Designing a minibinder against a SAR324 cyclic nucleotide-binding domain

The target is a cyclic nucleotide-binding domain-containing protein from a SAR324 cluster bacterium.

Target sequence: MQFKDLNKKFKSIELRNGDILFTQGDKTGDGYIIQFGNIQLKTKATMDSKFPVLGPGEIFGVWKVLFEHEERFFTATAITHTSLVVIPEDFLKTELSKMNPFLKHCFKTWIQNHS

Starting binder: STLLEIFAQSTSEIAVAIRSLGSEEAEILEKKFKRDFRKFMSDFEKGKISDEDFAKLLSKASKVMKSGSLESAKELVDFLAEVLEKVEEEEKSQ

Computed backbone of the complex, before any changes:
């Protein structure tokens, strides 16, 4: 599956202003592409409204799976009416499994030694 | 590959982790990260950057995401700059 085909192959969901997509600490692993609208990512440790706002074309929610981490790093909230393409967690895991064996080994070794 | 394109387009989460540190230095590091990560991924796709350096990038990014310290963010940003300098030096030697 080509990267540019993701928008055509995967389903979309819509969020209203104020809807929470996922919460920091959740074990869900789907990634998302913003078609329209805005998403704000926050952590529990930060209290400042200066958090970056993500807009159309940006991808988020993928690093939890790619780093093989158990939990979401952020709470993701729609701050406008927003449409997202859903990148399934099992698709991300499948793409990770296709990674070059040497690169996989290096990545796993570094994660074990520095986590 | 599709995974590499996903990585290249997904700078926002790491950038948010750096910005969440809340200092003026963190803002500078975030801007440097966004600029240099894009160039790094482009050079990696062109074969100019080794698989080992890519794995080190991922390890350093993971450390920023998991532990969230100014030192880890600086290490990540400094590593990106170091690798990009090596690529530029090699291109000048050709």
């Amino acid at each position: 599956m080509q990267f540019k085909d993701l928008n055509k192959k995967f389903k979309s969901i819509e969020l209203r202003n104020g809807d929470i997509l996922f919460t920091q600490g959740d074990k869900t692993g789907d990634g998302y592409i913003i078609q329209f609208g805005n998403i704000q990512l926050k952590t529990k440790a930060t209290m400042d409204s200066k958090f970056p706002v993500l807009g159309p074309g940006e991808i988020f929610g993928v690093w939890k799976v790619l780093f093989e981490h158990e939990e979401r790093f952020f709470t993701a909230t729609a701050i406008t009416h927003t449409s997202l393409v859903v990148i399934p967690e099992d698709f991300l895991k499948t793409e990770l499994s296709k990674m070059n064996p040497f690169l996989k080994h290096c990545f796993k070794t570094w994660i074990q030694n520095h986590s | 590959s599709t995974l590499l394109e996903i990585f290249a387009q997904s700078t926002s989460e790491i950038a948010v982790a750096i910005r969440s540190l809340g200092s003026e230095e963190a803002e500078i590091l975030e801007k440097k990260f966004k600029r240099d990560f894009r160039k790094f991924m482009s050079d990696f796709e062109k074969g100019k950057i080794s698989d080992e350096d890519f794995a080190k990038l991922l390890s350093k990014a993971s450390k920023v995401m998991k532990s969230g310290s100014l030192e880890s963010a600086k290490e990540l940003v400094d590593f990106l700059a170091e690798v990009l300098e090596k690529v530029e030096e090699e291109e000048k030697s050709q």

Every structure and outcome here is a prediction from a structural model, plausible but never checked by measurement.

1. The first candidate carries F7A and E52A. Binder F7, in helix 1, lies against target W63 and L66, while E52, in helix 4, grazes target F102. It seems that these edits are inconsequential for predicted binding, and the starting design stays. A7 still reaches W63 and A52 makes no lasting contact, so neither original side chain appears essential.

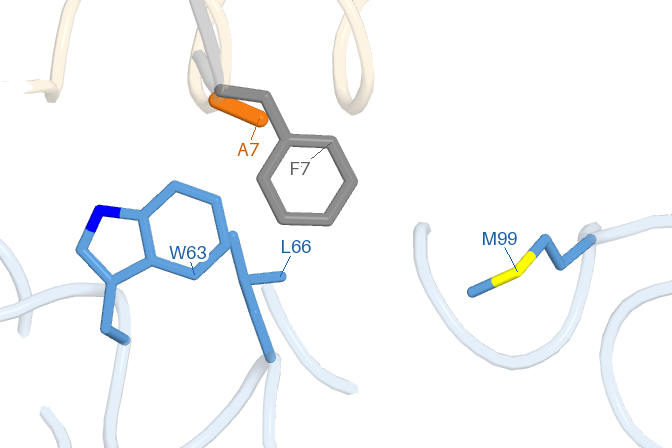
F7A beside target W63, L66 and M99, with the old side chain gray, the new one orange and target residues blue. Each close-up shows one of several predicted models, with close polar atoms joined by dashes; the text goes by what most predictions agree on, which may be fewer bonds.

2. S12G and E13M both alter helix 2. S12 touches target L54 and hydrogen-bonds to E58; E13 sits among target F60, W63 and F74 and hydrogen-bonds to the backbone of G61, V62 and W63. Against the starting design, the prediction is worse, with no reliable placement of the binder. Methionine cannot replace a carboxylate's hydrogen bonds, a plausible cause, though the edits are not separated.

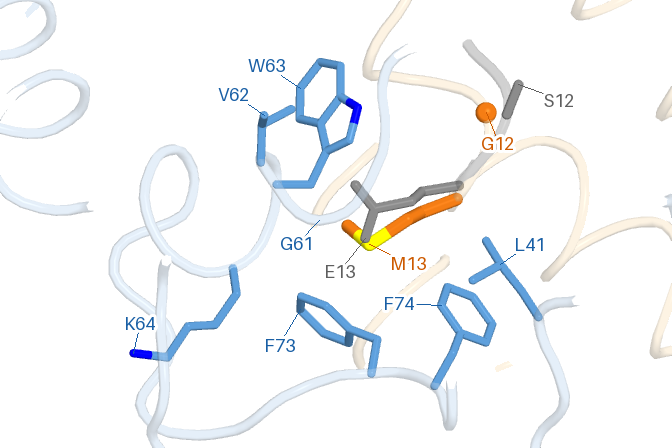
E13M and S12G laid onto the earlier pose, near target G61, V62, W63 and F74.

3. Next come I6V and E13V. I6, in helix 1, nestles against target F3, L6 and V62, and E13 holds the target backbone. Under these edits, predicted affinity falls steeply, and the binding mode becomes uncertain. Valine probably underfills position 6, and at 13 it lacks both the reach and the polarity of glutamate.

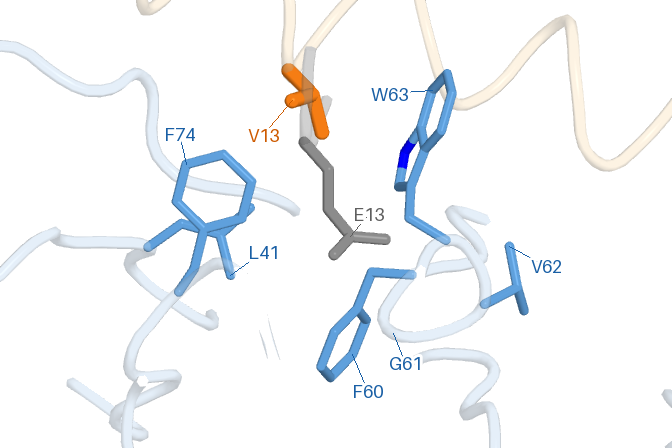
E13V with target F60, G61, V62, W63 and F74.

4. This candidate combines Q9D, S10I and F54Y. Q9, in helix 1, touches target F3 and I59. S10, in the following loop, contacts target I59 and hydrogen-bonds to W63, and F54, in helix 4, meets target L103. The combination appears strongly unfavorable to predicted binding, and no dependable pose emerges. Crowding at position 10 or new polar groups beside hydrophobic target residues could be responsible.

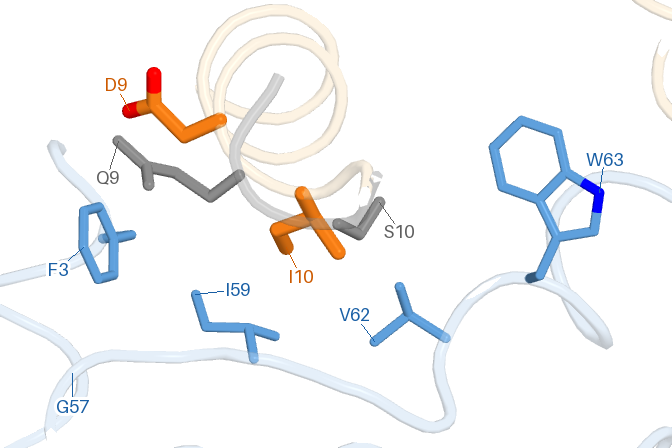
S10I and Q9D near target F3, I59, V62 and W63.

5. The edits are L3R, V16T and K56R. L3, in helix 1, contacts target L66, E95 and L96; V16, in helix 2, target L41, P52 and F74; and K56, in helix 4, target W110. The candidate is computed to be worse than the starting design, and its position on the target is unresolved. Two hydrophobic side chains have become polar, which likely suits their largely nonpolar surroundings poorly.

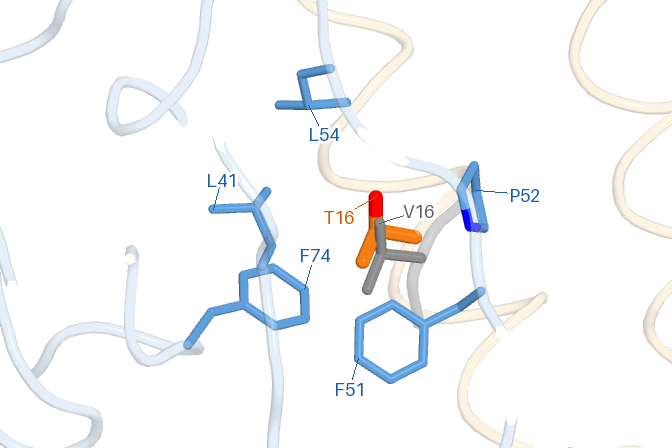
V16T among target L41, P52 and F74.

6. S10A and I14R change two neighbors of target W63: S10 hydrogen-bonds to it, and I14, in helix 2, rests on it. Expected affinity drops sharply, again without a trustworthy pose. Losing the serine hydroxyl may matter, as may bringing a charge into the hydrophobic cluster around the tryptophan.

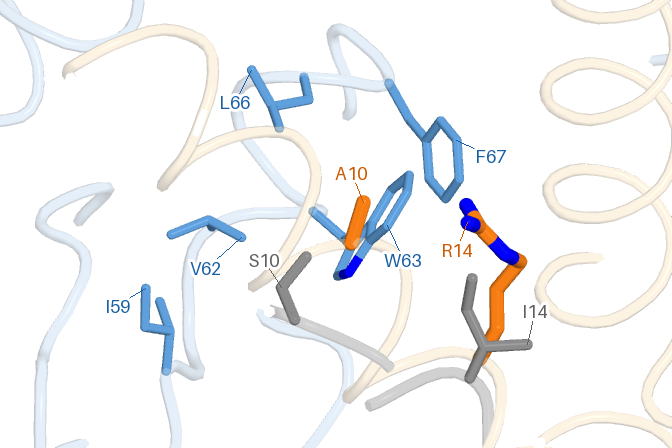
S10A and I14R laid onto the earlier pose, near target I59, W63 and F67.

7. S59G and S62K lie in helix 4, where S59 touches target W110 and S62 touches target F67. It seems that the pair is favorable to predicted binding, and this becomes the best design so far. K62 hydrogen-bonds to the backbone of target F67 and extends along I111, H114 and S115, while G59 only skims the surface. Lysine's reach probably outweighs the loss of one S10 hydrogen bond to target W63.

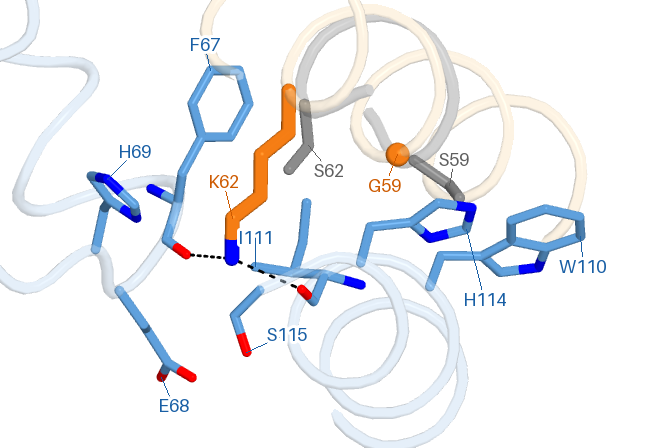
S62K and S59G with target F67, W110, I111, H114 and S115.

8. Now consider S20Y and D51V. S20, in helix 2, brushes target T46 and F51, and D51, in helix 4, contacts target F102 and L103. The model rates the candidate about equal to the best design so far, so neither edit is kept. Y20 hydrogen-bonds to the backbone of target L41 and F51, and V51 adds target C106. However, K62 loses its backbone bond and M65 leaves target F67, so gains and losses may cancel.

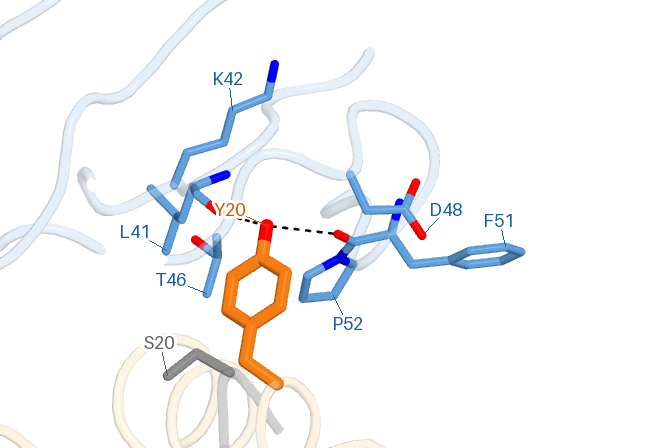
S20Y beside target L41, T46, F51 and P52.

9. This candidate carries S12G, A55G and K60L. S12 hydrogen-bonds to target E58; in helix 4, A55 touches target C106 and W110, and K60 has no stable partner. Predicted affinity moves upward, and all three edits are carried forward. The glycines make only glancing contact and L60 none, but Q9 gains a backbone hydrogen bond with target I59. Smaller residues may let the binder settle closer. That G12 is tolerated here points toward E13M as the problem in candidate 2.

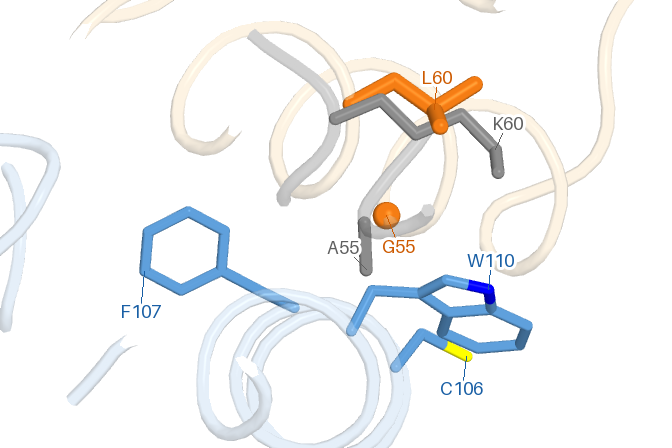
A55G and K60L, with target C106, F107 and W110.

10. The next edits are R19H and G55R. R19, in helix 2, lies on target P52, and G55 skims target C106, F107 and W110. They appear unfavorable to predicted binding and are dropped. H19 keeps P52, while R55 presses on F107. A long, charged side chain probably fits this hydrophobic target helix less well than glycine or alanine.

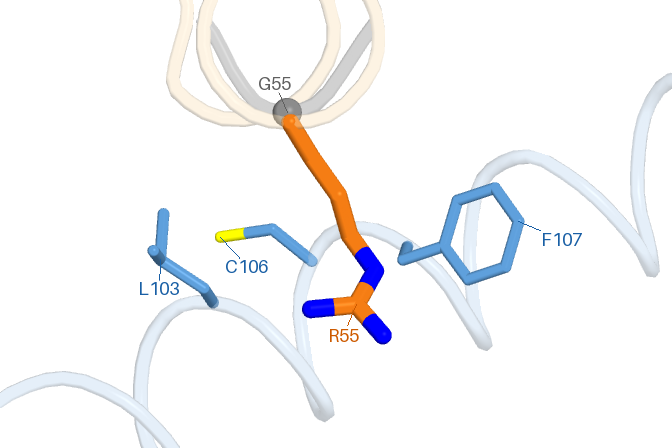
G55R facing target L103, C106 and F107.

11. Here the edits are I6L, G12D and L58Y. I6 contacts target F3, L6, I59 and V62, G12 grazes target L41 and L54, and L58, in helix 4, meets target W63 and F107. The prediction is far worse than for the best design so far. The new leucine retains only F3, D12 approaches the like-charged E58, and Y58 trades W63 for F67 and I111. Poorer packing and charge repulsion may both contribute.

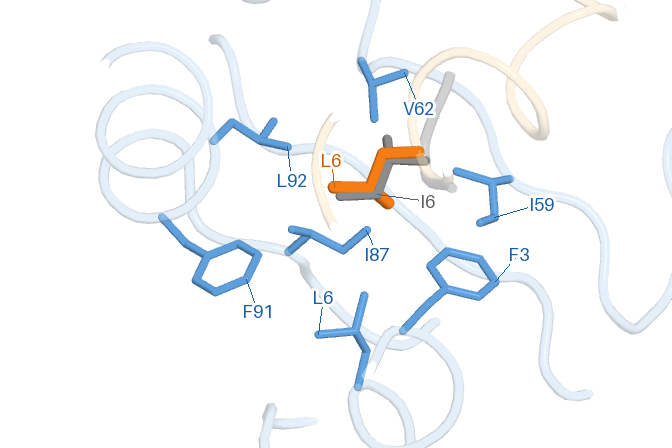
I6L near target F3, L6, I59 and V62.

12. This candidate combines I6F, G22K and M65V. I6 fills its hydrophobic site, G22 sits in a loop just touching target D48, and M65, in helix 4, spans target F67, F73 and F74. Modelled affinity falls a long way. F6 reaches target I87, F91 and L92, and K22 hydrogen-bonds to target S49, but binder T2 loses target F3 and V65 keeps only F73. The ring may displace helix 1, and valine is likely too short at 65.

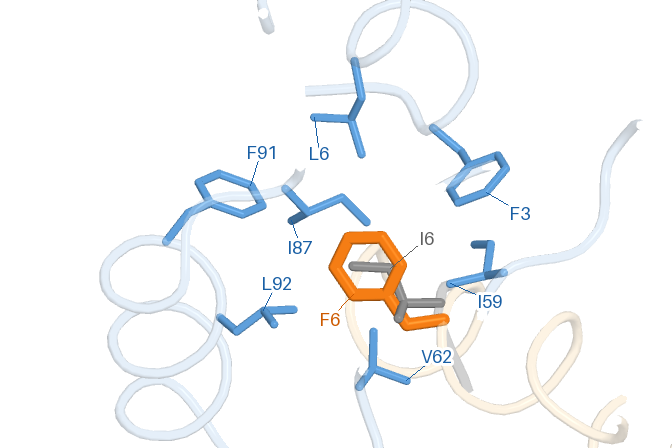
I6F among target F3, L6, I87, F91 and L92.

13. I14F and M65I replace the isoleucine on target W63 and the methionine on target F67, F73 and F74. The pair seems unfavorable to predicted binding. F14 stays on W63 and I65 touches W63 and F73, but binder F7 and S10 both lose W63. The larger ring may crowd these neighbors, while branched isoleucine seems unable to match methionine's flexible reach.

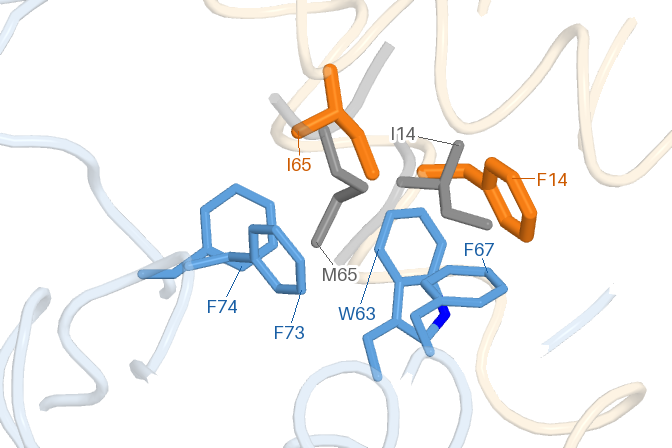
M65I and I14F with target W63, F67, F73 and F74.

14. Next are A15R and A61I. A15, in helix 2, has no regular target contact, and A61, in helix 4, touches target F67. The candidate is predicted to be better and becomes the best design so far. R15 lies on target P52 and forms a salt bridge with E58, while I61 contacts both W63 and F67. Charge pairing and fuller hydrophobic packing plausibly share the gain, although K62 loses its backbone bond.

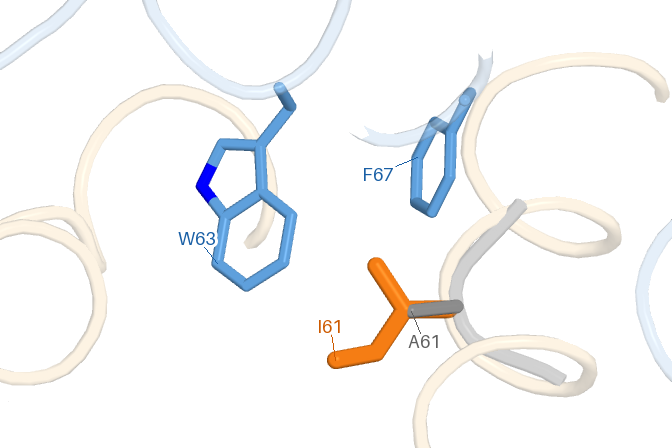
A61I beside target W63 and F67.

15. S10F and L58F introduce two aromatic rings. S10 touches target I59 and bonds through its backbone to W63; L58 contacts target W63, L66 and F107. Expected affinity moves sharply downward. F10 meets V62, W63 and L66 but loses the hydrogen bond, and F58 leaves W63 and L66 for F67. As with Y58 earlier, a ring seems too bulky to take leucine's place.

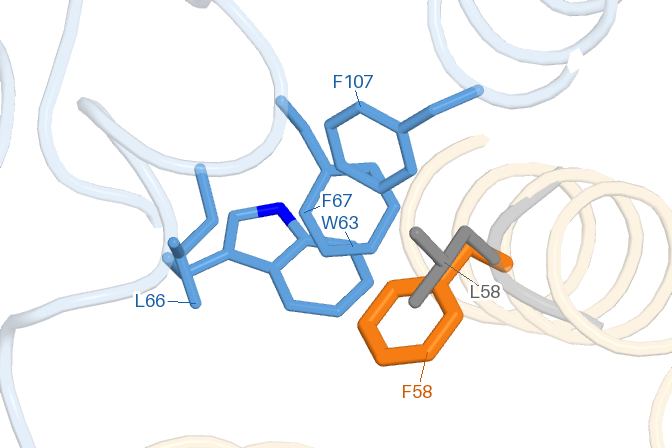
L58F with target W63, L66, F67 and F107.

16. This candidate carries F7W, F44W and K56Y. F7 touches target V62, W63 and L66, F44 in helix 3 touches target L103, and K56 lies on target W110. The edits appear unfavorable to predicted binding. W7 exchanges V62 for M99 and Y56 adds H114, but W44 scarcely reaches L103 and binder D51 loses it. Looser packing around L103 is one possible cause.

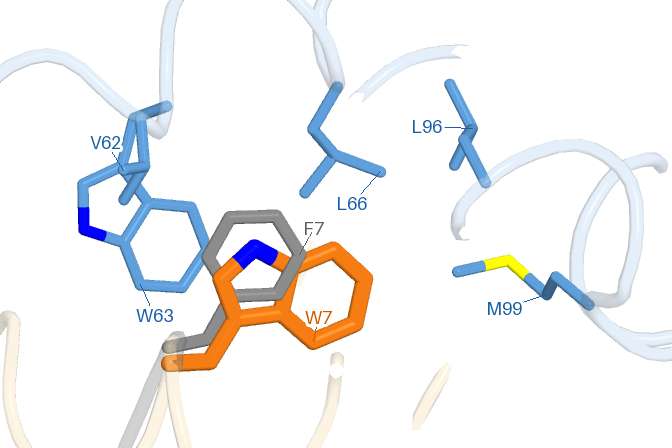
F7W near target V62, W63, L66 and M99.

17. The edits are A17V, R19I and I61F. In helix 2, A17 grazes target F74 and R19 contacts target F51 and P52; I61 bridges target W63 and F67. The computed result is worse than the best design so far. V17 rests on F74 and I19 adds target K50, but F61 loses F67 and binder S10 loses packing against I59 and W63. Extra bulk near W63 may again disturb the fit.

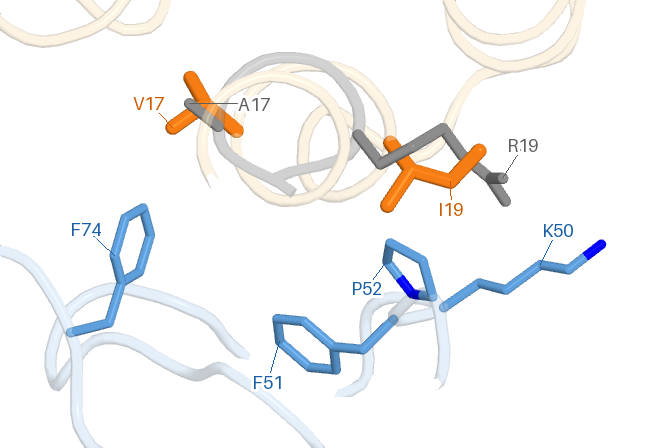
R19I and A17V with target K50, F51, P52 and F74.

The best design overall is candidate 14, carrying S12G, A15R, A55G, S59G, K60L, A61I and S62K. Its interface is confidently modelled, and it is predicted to bind far better than the start.

Final binder: STLLEIFAQSTGEIRVAIRSLGSEEAEILEKKFKRDFRKFMSDFEKGKISDEDFGKLLGLIKKVMKSGSLESAKELVDFLAEVLEKVEEEEKSQ

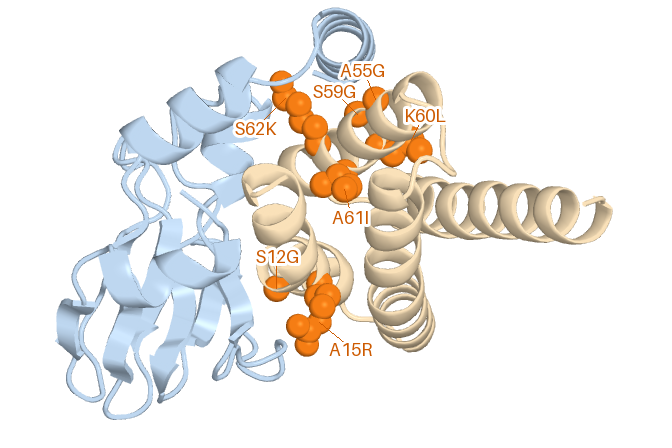
The final complex, with the target pale blue, the binder pale orange and side chains that differ from the start as orange spheres.

The predictions favor a binder that surrounds target W63 with closely fitted side chains, though edits came in groups and individual roles remain inferences. They favor keeping binder E13 for the target backbone at G61 and V62, and a small serine at 10. Hydrophobic I6, I14, V16, L58 and I61 suit the nonpolar surface, and flexible M65 reaches target F73 and F74. Small residues at 55 and 59 suit the target helix bearing W110, with a long lysine at 62 extending to I111 and an arginine at 15 pairing with target E58.

The predictions disfavor nonpolar replacements for E13, an acid near target E58, new charges against hydrophobic patches, branched residues at 65, and aromatic rings at 6, 10, 14, 58 or 61. Added contacts appear to help only when the existing fit survives.